Nanobody variants against a Vibrio phage tail fiber protein

Target, a Vibrio phage tail fiber protein or possibly one domain of it: MGEEKEHQKVTAYLKSNGTESKEFGDKTLVTDNYTLESPSTQWDEWNGTAWVTNQSNKHIAEYNQADSARRAAYREVSDPLYMEALRQESRGLTDEAAEYRAQADAAVELIKLNLPWPEPLTN

Starting nanobody, numbered sequentially along the chain: EVQLVESGGGLVQTGGSLRLSCTASGSFFELILMGWYRQVPGTQYELVAGIFYDGNANYEDSVKGRFTISRDNAKNTLYLQMNSLKPEDTGMYYCAGFGRLKPPSSWGQGTQVTVSS

Co-folded model of the target and the binder:
Amino acid sequence: MGEEKEHQKVTAYLKSNGTESKEFGDKTLVTDNYTLESPSTQWDEWNGTAWVTNQSNKHIAEYNQADSARRAAYREVSDPLYMEALRQESRGLTDEAAEYRAQADAAVELIKLNLPWPEPLTN
Amino acid sequence: EVQLVESGGGLVQTGGSLRLSCTASGSFFELILMGWYRQVPGTQYELVAGIFYDGNANYEDSVKGRFTISRDNAKNTLYLQMNSLKPEDTGMYYCAGFGRLKPPSSWGQGTQVTVSS
Repeated sequence: MGEEKEHQKVTAYLKSNGTESKEFGDKTLVTDNYTLESPSTQWDEWNGTAWVTNQSNKHIAEYNQADSARRAAYREVSDPLYMEALRQESRGLTDEAAEYRAQADAAVELIKLNLPWPEPLTN
Repeated sequence: EVQLVESGGGLVQTGGSLRLSCTASGSFFELILMGWYRQVPGTQYELVAGIFYDGNANYEDSVKGRFTISRDNAKNTLYLQMNSLKPEDTGMYYCAGFGRLKPPSSWGQGTQVTVSS
């Protein structure tokens, strides 16, 4: 049999890890460890019949991303201001130190506004 | 050092609009994060809105949907468009900018916004 036919190639998703997909020659070739249903998010888990978003894992990932971004911003912006405040204080320049601390505090408020935590999960 | 000067305040009626400007006298591109703060005399400063150099903008809940912060890096200017103004928006408005350089100046003189009933 040397006939080549234009089968409807299909993409299927690995049930144990929805970020992995595989192309099959047609839908009859899809093995049981794959599904034709695509996950909606990278945190979707196959429950035996459908993809269900793992809300806890999604929340943790979003929190860690916000935390990492905040730490980077603190390191680059507010931390140097606090360090300058400490240096001025060690030299007895109390008014200058207070000013640097006030500016650092304002910067921290702004960082938090622009890099908010994800909304808390509801039960 | 970067010096920031606020302008554009005034007296408006409830429901009116104003556009505030904040012009930098030095290198604006070194300001990674900028924001607007406001104060009624005798109270603490209140953060209003903030913006990253890349344009990512965020707002305190009390002004969301009514105020828009933006920055024009080519003109060294930060803006705050204030729509649907309310009497509780009354106050002295200050801008601030932060980056790797020595901190911006202390609070400037600001620009007064007064919203009448």

All structures and binding outcomes here were computed, not measured.

The first variant made the nanobody substitution Leu33→Asn in CDR1, where leucine packed against target Leu110, Ile111 and Asn114. The predicted effect was strongly negative, and the starting design remained the current lead. No reliable binding pose emerged, probably because a polar amide suited this largely hydrophobic patch poorly.

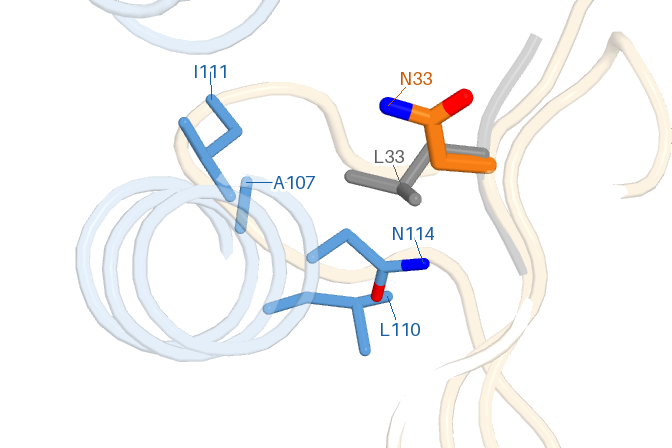
Leu33→Asn overlaid on the earlier pose near target Leu110, Ile111 and Asn114, with the old side chain gray, the new one orange and target residues blue. Each close-up shows one of several predicted models, with close polar atoms joined by dashes; the text counts only contacts that most of the models share.

Phe52→Ser replaced a CDR2 ring that lay against target Asn114 and Leu115. This variant was a better predicted binder and became the current lead. Serine only grazed Asn114, and the backbone hydrogen bonds from nanobody Gly50 and Asn56 to that residue disappeared. These losses did not explain the gain, though removing the ring may have let the nanobody settle more comfortably.

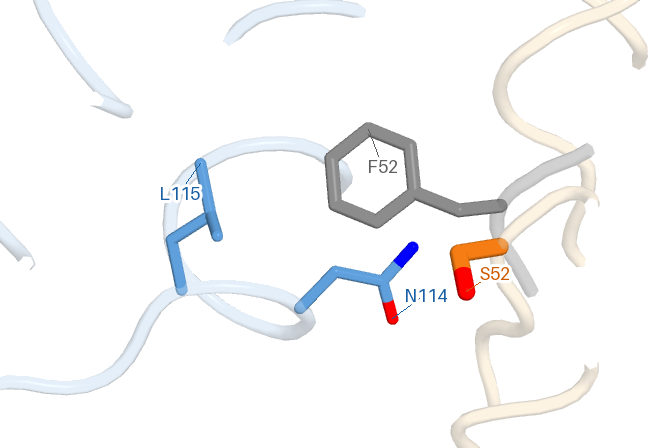
Phe52→Ser beside target Asn114 and Leu115.

Asn58→Trp in CDR2 was combined with Leu101→Glu in CDR3. The asparagine had rested on target Leu113, while the leucine brushed target Pro80. The calculation heavily disfavored the pair, which gave no dependable pose. Tryptophan may have been too bulky, or glutamate repelled by target Glu76.

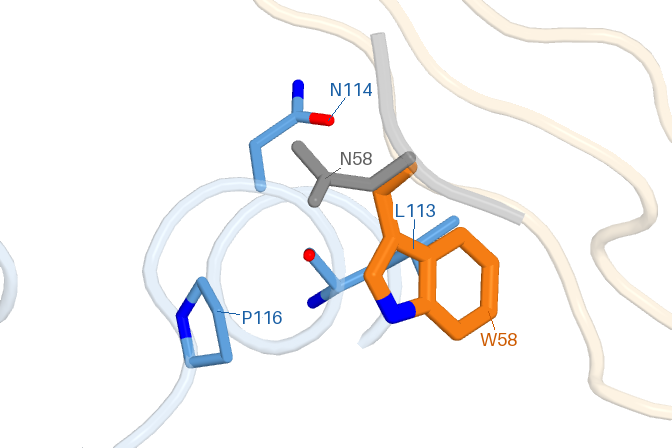
Asn58→Trp overlaid on the earlier pose near target Leu113, Asn114 and Pro116.

Leu101→Asn and Pro104→Ser were made together in CDR3. Leu101 had only skimmed target Pro80, and Pro104 had packed against target Leu81 and Gln103. The predicted effect was positive, and both substitutions joined Ser52 in the current lead. Asn101 formed a backbone-to-backbone hydrogen bond with target Glu76, while Ser104 lightly touched target Leu81, Tyr100 and Gln103. Nanobody Ser105 gained a backbone hydrogen bond to Gln103, and nanobody Leu33 lost its packing on target Asn114. A loop better placed for backbone bonding could account for the gain, but neither substitution could be credited alone.

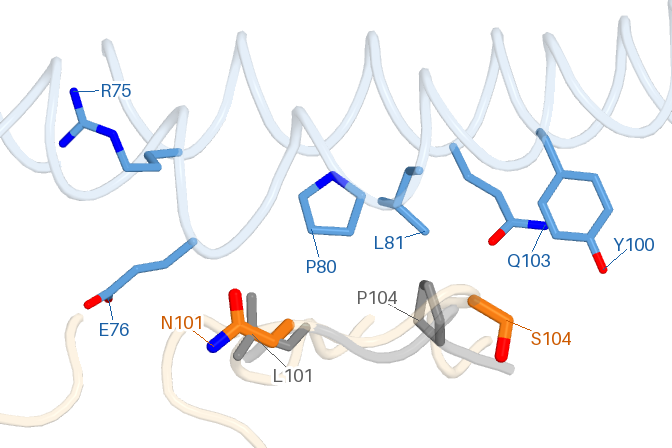
Leu101→Asn and Pro104→Ser with target Glu76, Pro80, Leu81, Tyr100 and Gln103.

Pro103→Trp changed a CDR3 residue that sat against target Glu84. The predicted effect was neutral, so proline stayed. Tryptophan kept that contact and also reached target Met83, suggesting that there was room here but little reward for filling it.

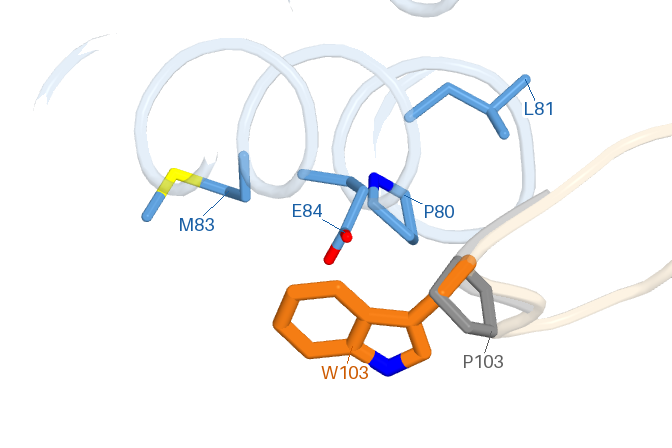
Pro103→Trp near target Met83 and Glu84.

Leu33→Ala was paired with Gly50→Asn in CDR2. Leu33 now packed against target Leu110, and Gly50 lay just within reach of target Leu110, Leu113 and Asn114. The result was a much poorer predicted binder, with no credible pose. Alanine may have left Leu110 poorly covered, and asparagine may have crowded the space at position 50.

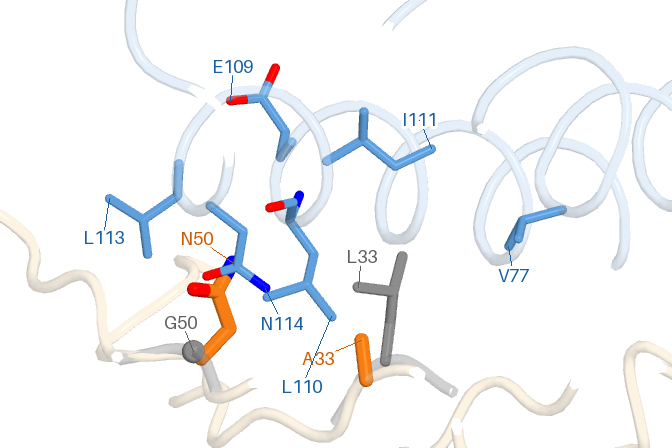
Leu33→Ala and Gly50→Asn overlaid on the earlier pose near target Leu110, Leu113 and Asn114.

Phe98→Gln and Gly99→Ala altered adjacent CDR3 positions. The phenylalanine spanned target Val77, Leu81, Ala106, Ala107 and Leu110, and the glycine made glancing contact with target Glu76 and Val77. This variant was strongly disfavored by the calculation and could not be placed with confidence. Losing the ring from so hydrophobic a surface was a plausible cause, although the added methyl at 99 could also have interfered.

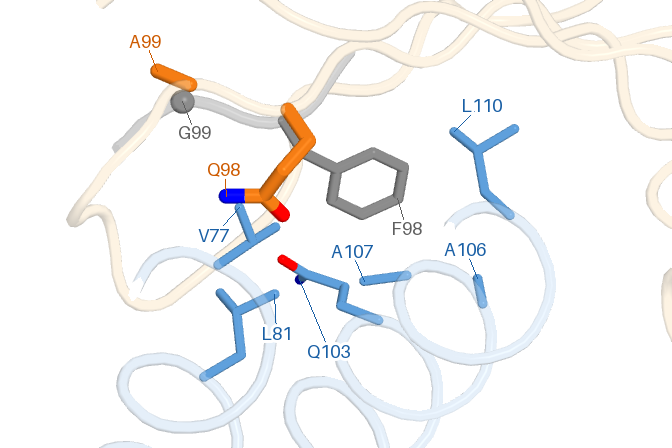
Phe98→Gln and Gly99→Ala overlaid on the earlier pose near target Val77, Leu81, Ala106, Ala107 and Leu110.

Leu33→Ile came with Ile51→Phe in CDR2. The old residues packed against target Leu110 and grazed target Asn114, respectively. Predicted binding was essentially unchanged, and neither substitution was kept. Both contacts persisted, suggesting that an aliphatic side chain of leucine's size could do the same job at 33.

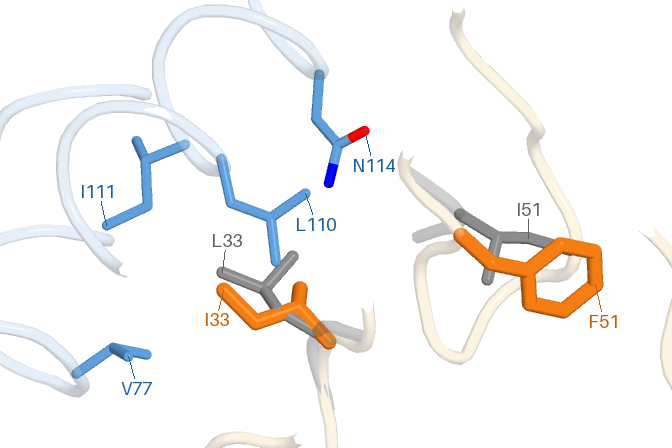
Leu33→Ile and Ile51→Phe with target Leu110, Ile111 and Asn114.

Ile51→Val shortened the nanobody residue that brushed target Asn114. The calculation neither favored nor disfavored it, and the current lead stood. Valine made the same faint contact, so size at this position seemed to matter little.

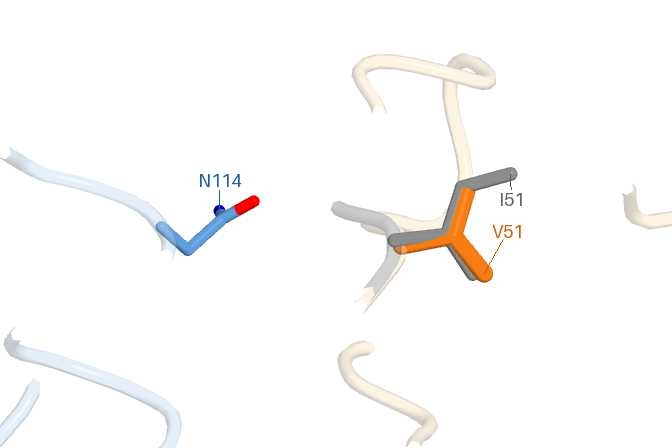
Ile51→Val beside target Asn114.

Asn58→Phe was tried with Gly99→Glu. In the current lead, Asn58 packed against target Leu113 and Asn114 and hydrogen-bonded to the latter, while Gly99 lightly touched target Glu76 and Val77. The predicted effect was sharply negative, with no trustworthy pose. Phenylalanine could not supply the side-chain hydrogen bond, and glutamate would have put bulk and like charge beside Glu76; either might have been responsible.

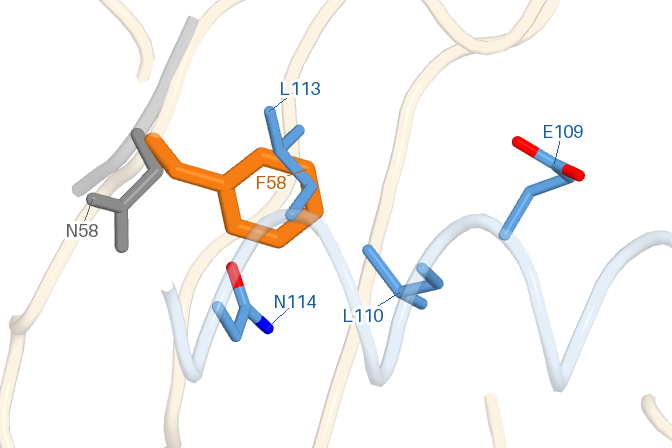
Asn58→Phe overlaid on the earlier pose near target Leu113 and Asn114.

Ser52→Pro accompanied Phe98→Leu. The serine had skimmed target Asn114, and the phenylalanine had covered the patch formed by target Val77, Leu81, Ala106, Ala107 and Leu110. This was a far poorer predicted binder. The pose shifted, and neither new residue held a consistent target contact. Nanobody Asn58 lost its packing on Asn114, and nanobody Arg100 lost both its packing and its salt bridge with target Glu76. Leucine may have been too small to replace the ring, or proline may have distorted CDR2.

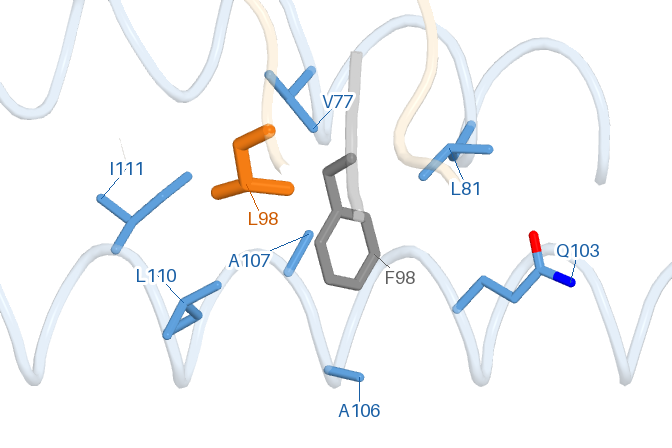
Phe98→Leu with target Val77, Leu81, Ala106, Ala107 and Leu110.

Leu33→Phe and Phe98→Met changed two nanobody residues that both packed against target Leu110, with Phe98 also covering the neighboring hydrophobic patch. The calculation strongly disfavored the combination and found no convincing pose. Both replacements were nonpolar, which suggested that shape mattered as well as hydrophobicity in at least one of these positions.

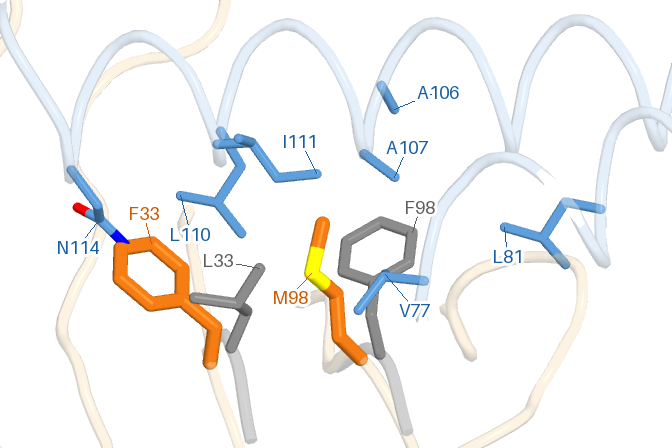
Leu33→Phe and Phe98→Met overlaid on the earlier pose near target Val77, Leu81, Leu110 and Ile111.

Gly35→Leu added a side chain where CDR1 had only just touched target Leu110. The predicted effect was large and negative, and no reliable pose remained. The absence of a side chain had probably left room for the target helix or for neighboring nanobody residues.

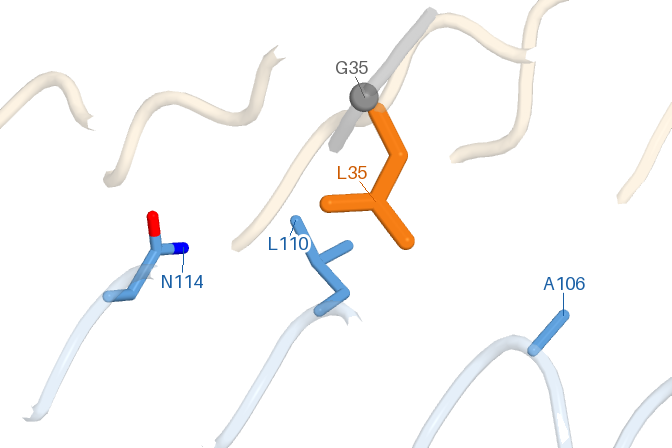
Gly35→Leu overlaid on the earlier pose near target Ala106, Leu110 and Asn114.

Lys102→Phe replaced a CDR3 residue in light contact with target Pro80 and Leu81. The variant was a poorer predicted binder and was set aside. The ring packed against target Pro80, Leu81 and Glu84, and nanobody Leu33 regained target Asn114, but nanobody Ser105 lost a hydrogen bond to target Gln103. That loss, or the removal of positive charge near Glu84, may have outweighed the extra packing.

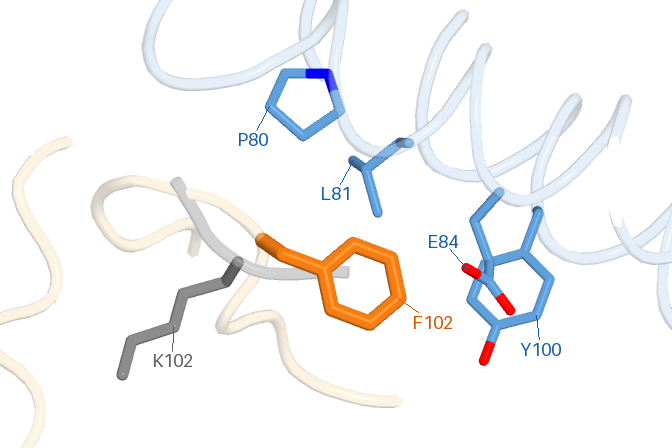
Lys102→Phe with target Pro80, Leu81 and Glu84.

Gly50→Met introduced a long side chain where the nanobody grazed target Leu110, Leu113 and Asn114. It was heavily disfavored by the calculation, leaving no dependable pose. Together with the earlier variant carrying Asn50, this pointed to a shortage of space, whatever the side chain's polarity.

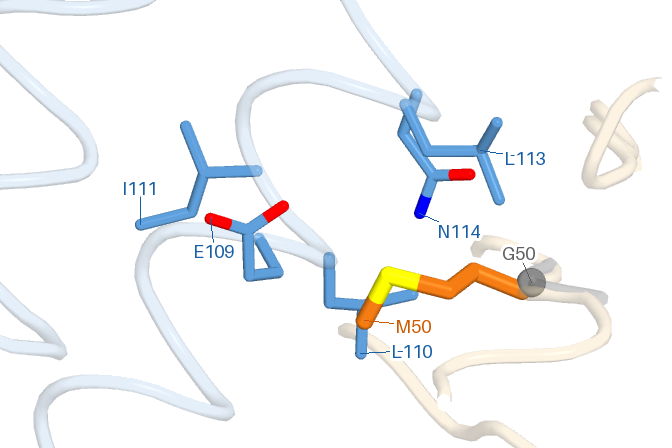
Gly50→Met overlaid on the earlier pose near target Leu110, Leu113 and Asn114.

Pro103→Asn replaced the nanobody proline resting on target Glu84. The predicted effect was negative, and proline was retained. Asparagine made no lasting target contact, and nanobody Ser105 lost a hydrogen bond to target Gln103. Nanobody Leu33, Phe98 and Lys102 gained packing on target Asn114, Gln103 and Pro80, respectively. Since tryptophan had been tolerated, the likely need at 103 was a nonpolar surface against the target more than proline's rigidity.

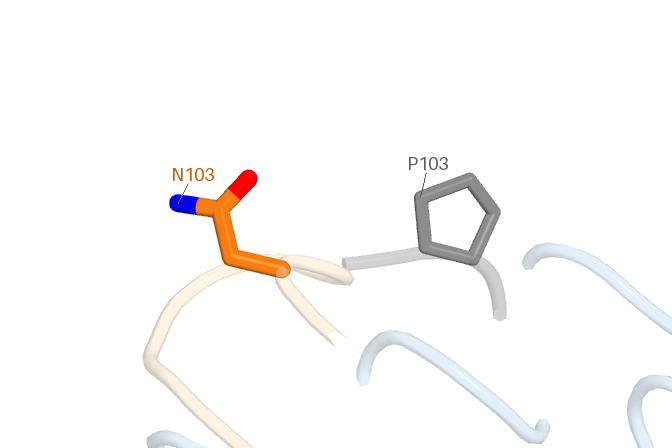
Pro103→Asn with the earlier nanobody overlaid on the new pose and no target residue close enough to be drawn.

The best design overall carried Phe52→Ser, Leu101→Asn and Pro104→Ser. It was a far better predicted binder than the starting nanobody, with moderate confidence in its modelled interface.

Final sequence: EVQLVESGGGLVQTGGSLRLSCTASGSFFELILMGWYRQVPGTQYELVAGISYDGNANYEDSVKGRFTISRDNAKNTLYLQMNSLKPEDTGMYYCAGFGRNKPSSSWGQGTQVTVSS

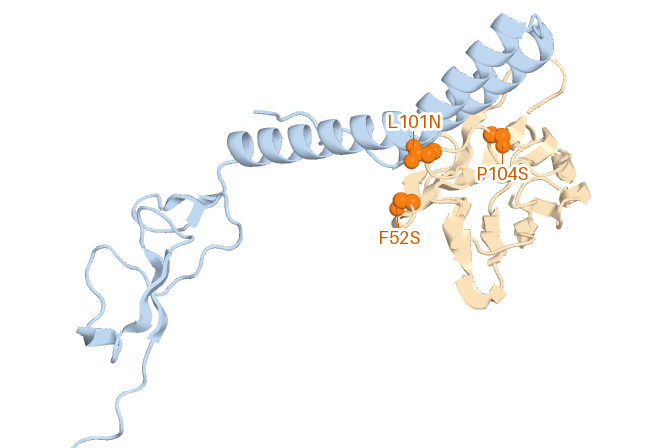
The whole final complex, with the target pale blue, the nanobody pale orange and the side chains that differ from the start as orange spheres.

The predictions favored a close hydrophobic fit on the target helices bearing Val77, Leu81, Ala106, Ala107 and Leu110. On the nanobody, that meant leucine or isoleucine at 33, glycine at 35 and 50, and probably phenylalanine at 98, although 98 was never changed alone. Nanobody Ile32 on target Val77, Tyr37 and Trp107 on target Ala106, and Leu47 on target Glu109, Leu110 and Leu113 completed the packing but were not varied.

Around this core, the favored model had a salt bridge from nanobody Arg100 to target Glu76, and hydrogen bonds from nanobody Asn101's backbone to Glu76, Ser105 to target Gln103, Tyr37 to the Ala106 backbone and Asn58 to target Asn114. The calculations preferred serine to phenylalanine at nanobody position 52, favored Asn101 and Ser104 as a pair, and accepted proline or tryptophan at 103 and several hydrophobic residues at 51. They argued against asparagine at 33 or 103, phenylalanine at 102 and bulk at 35 or 50. Aromatics at 58 and side chains at 99 also looked risky, though they were tried only in combinations. Extra contact alone did not guarantee better predicted binding.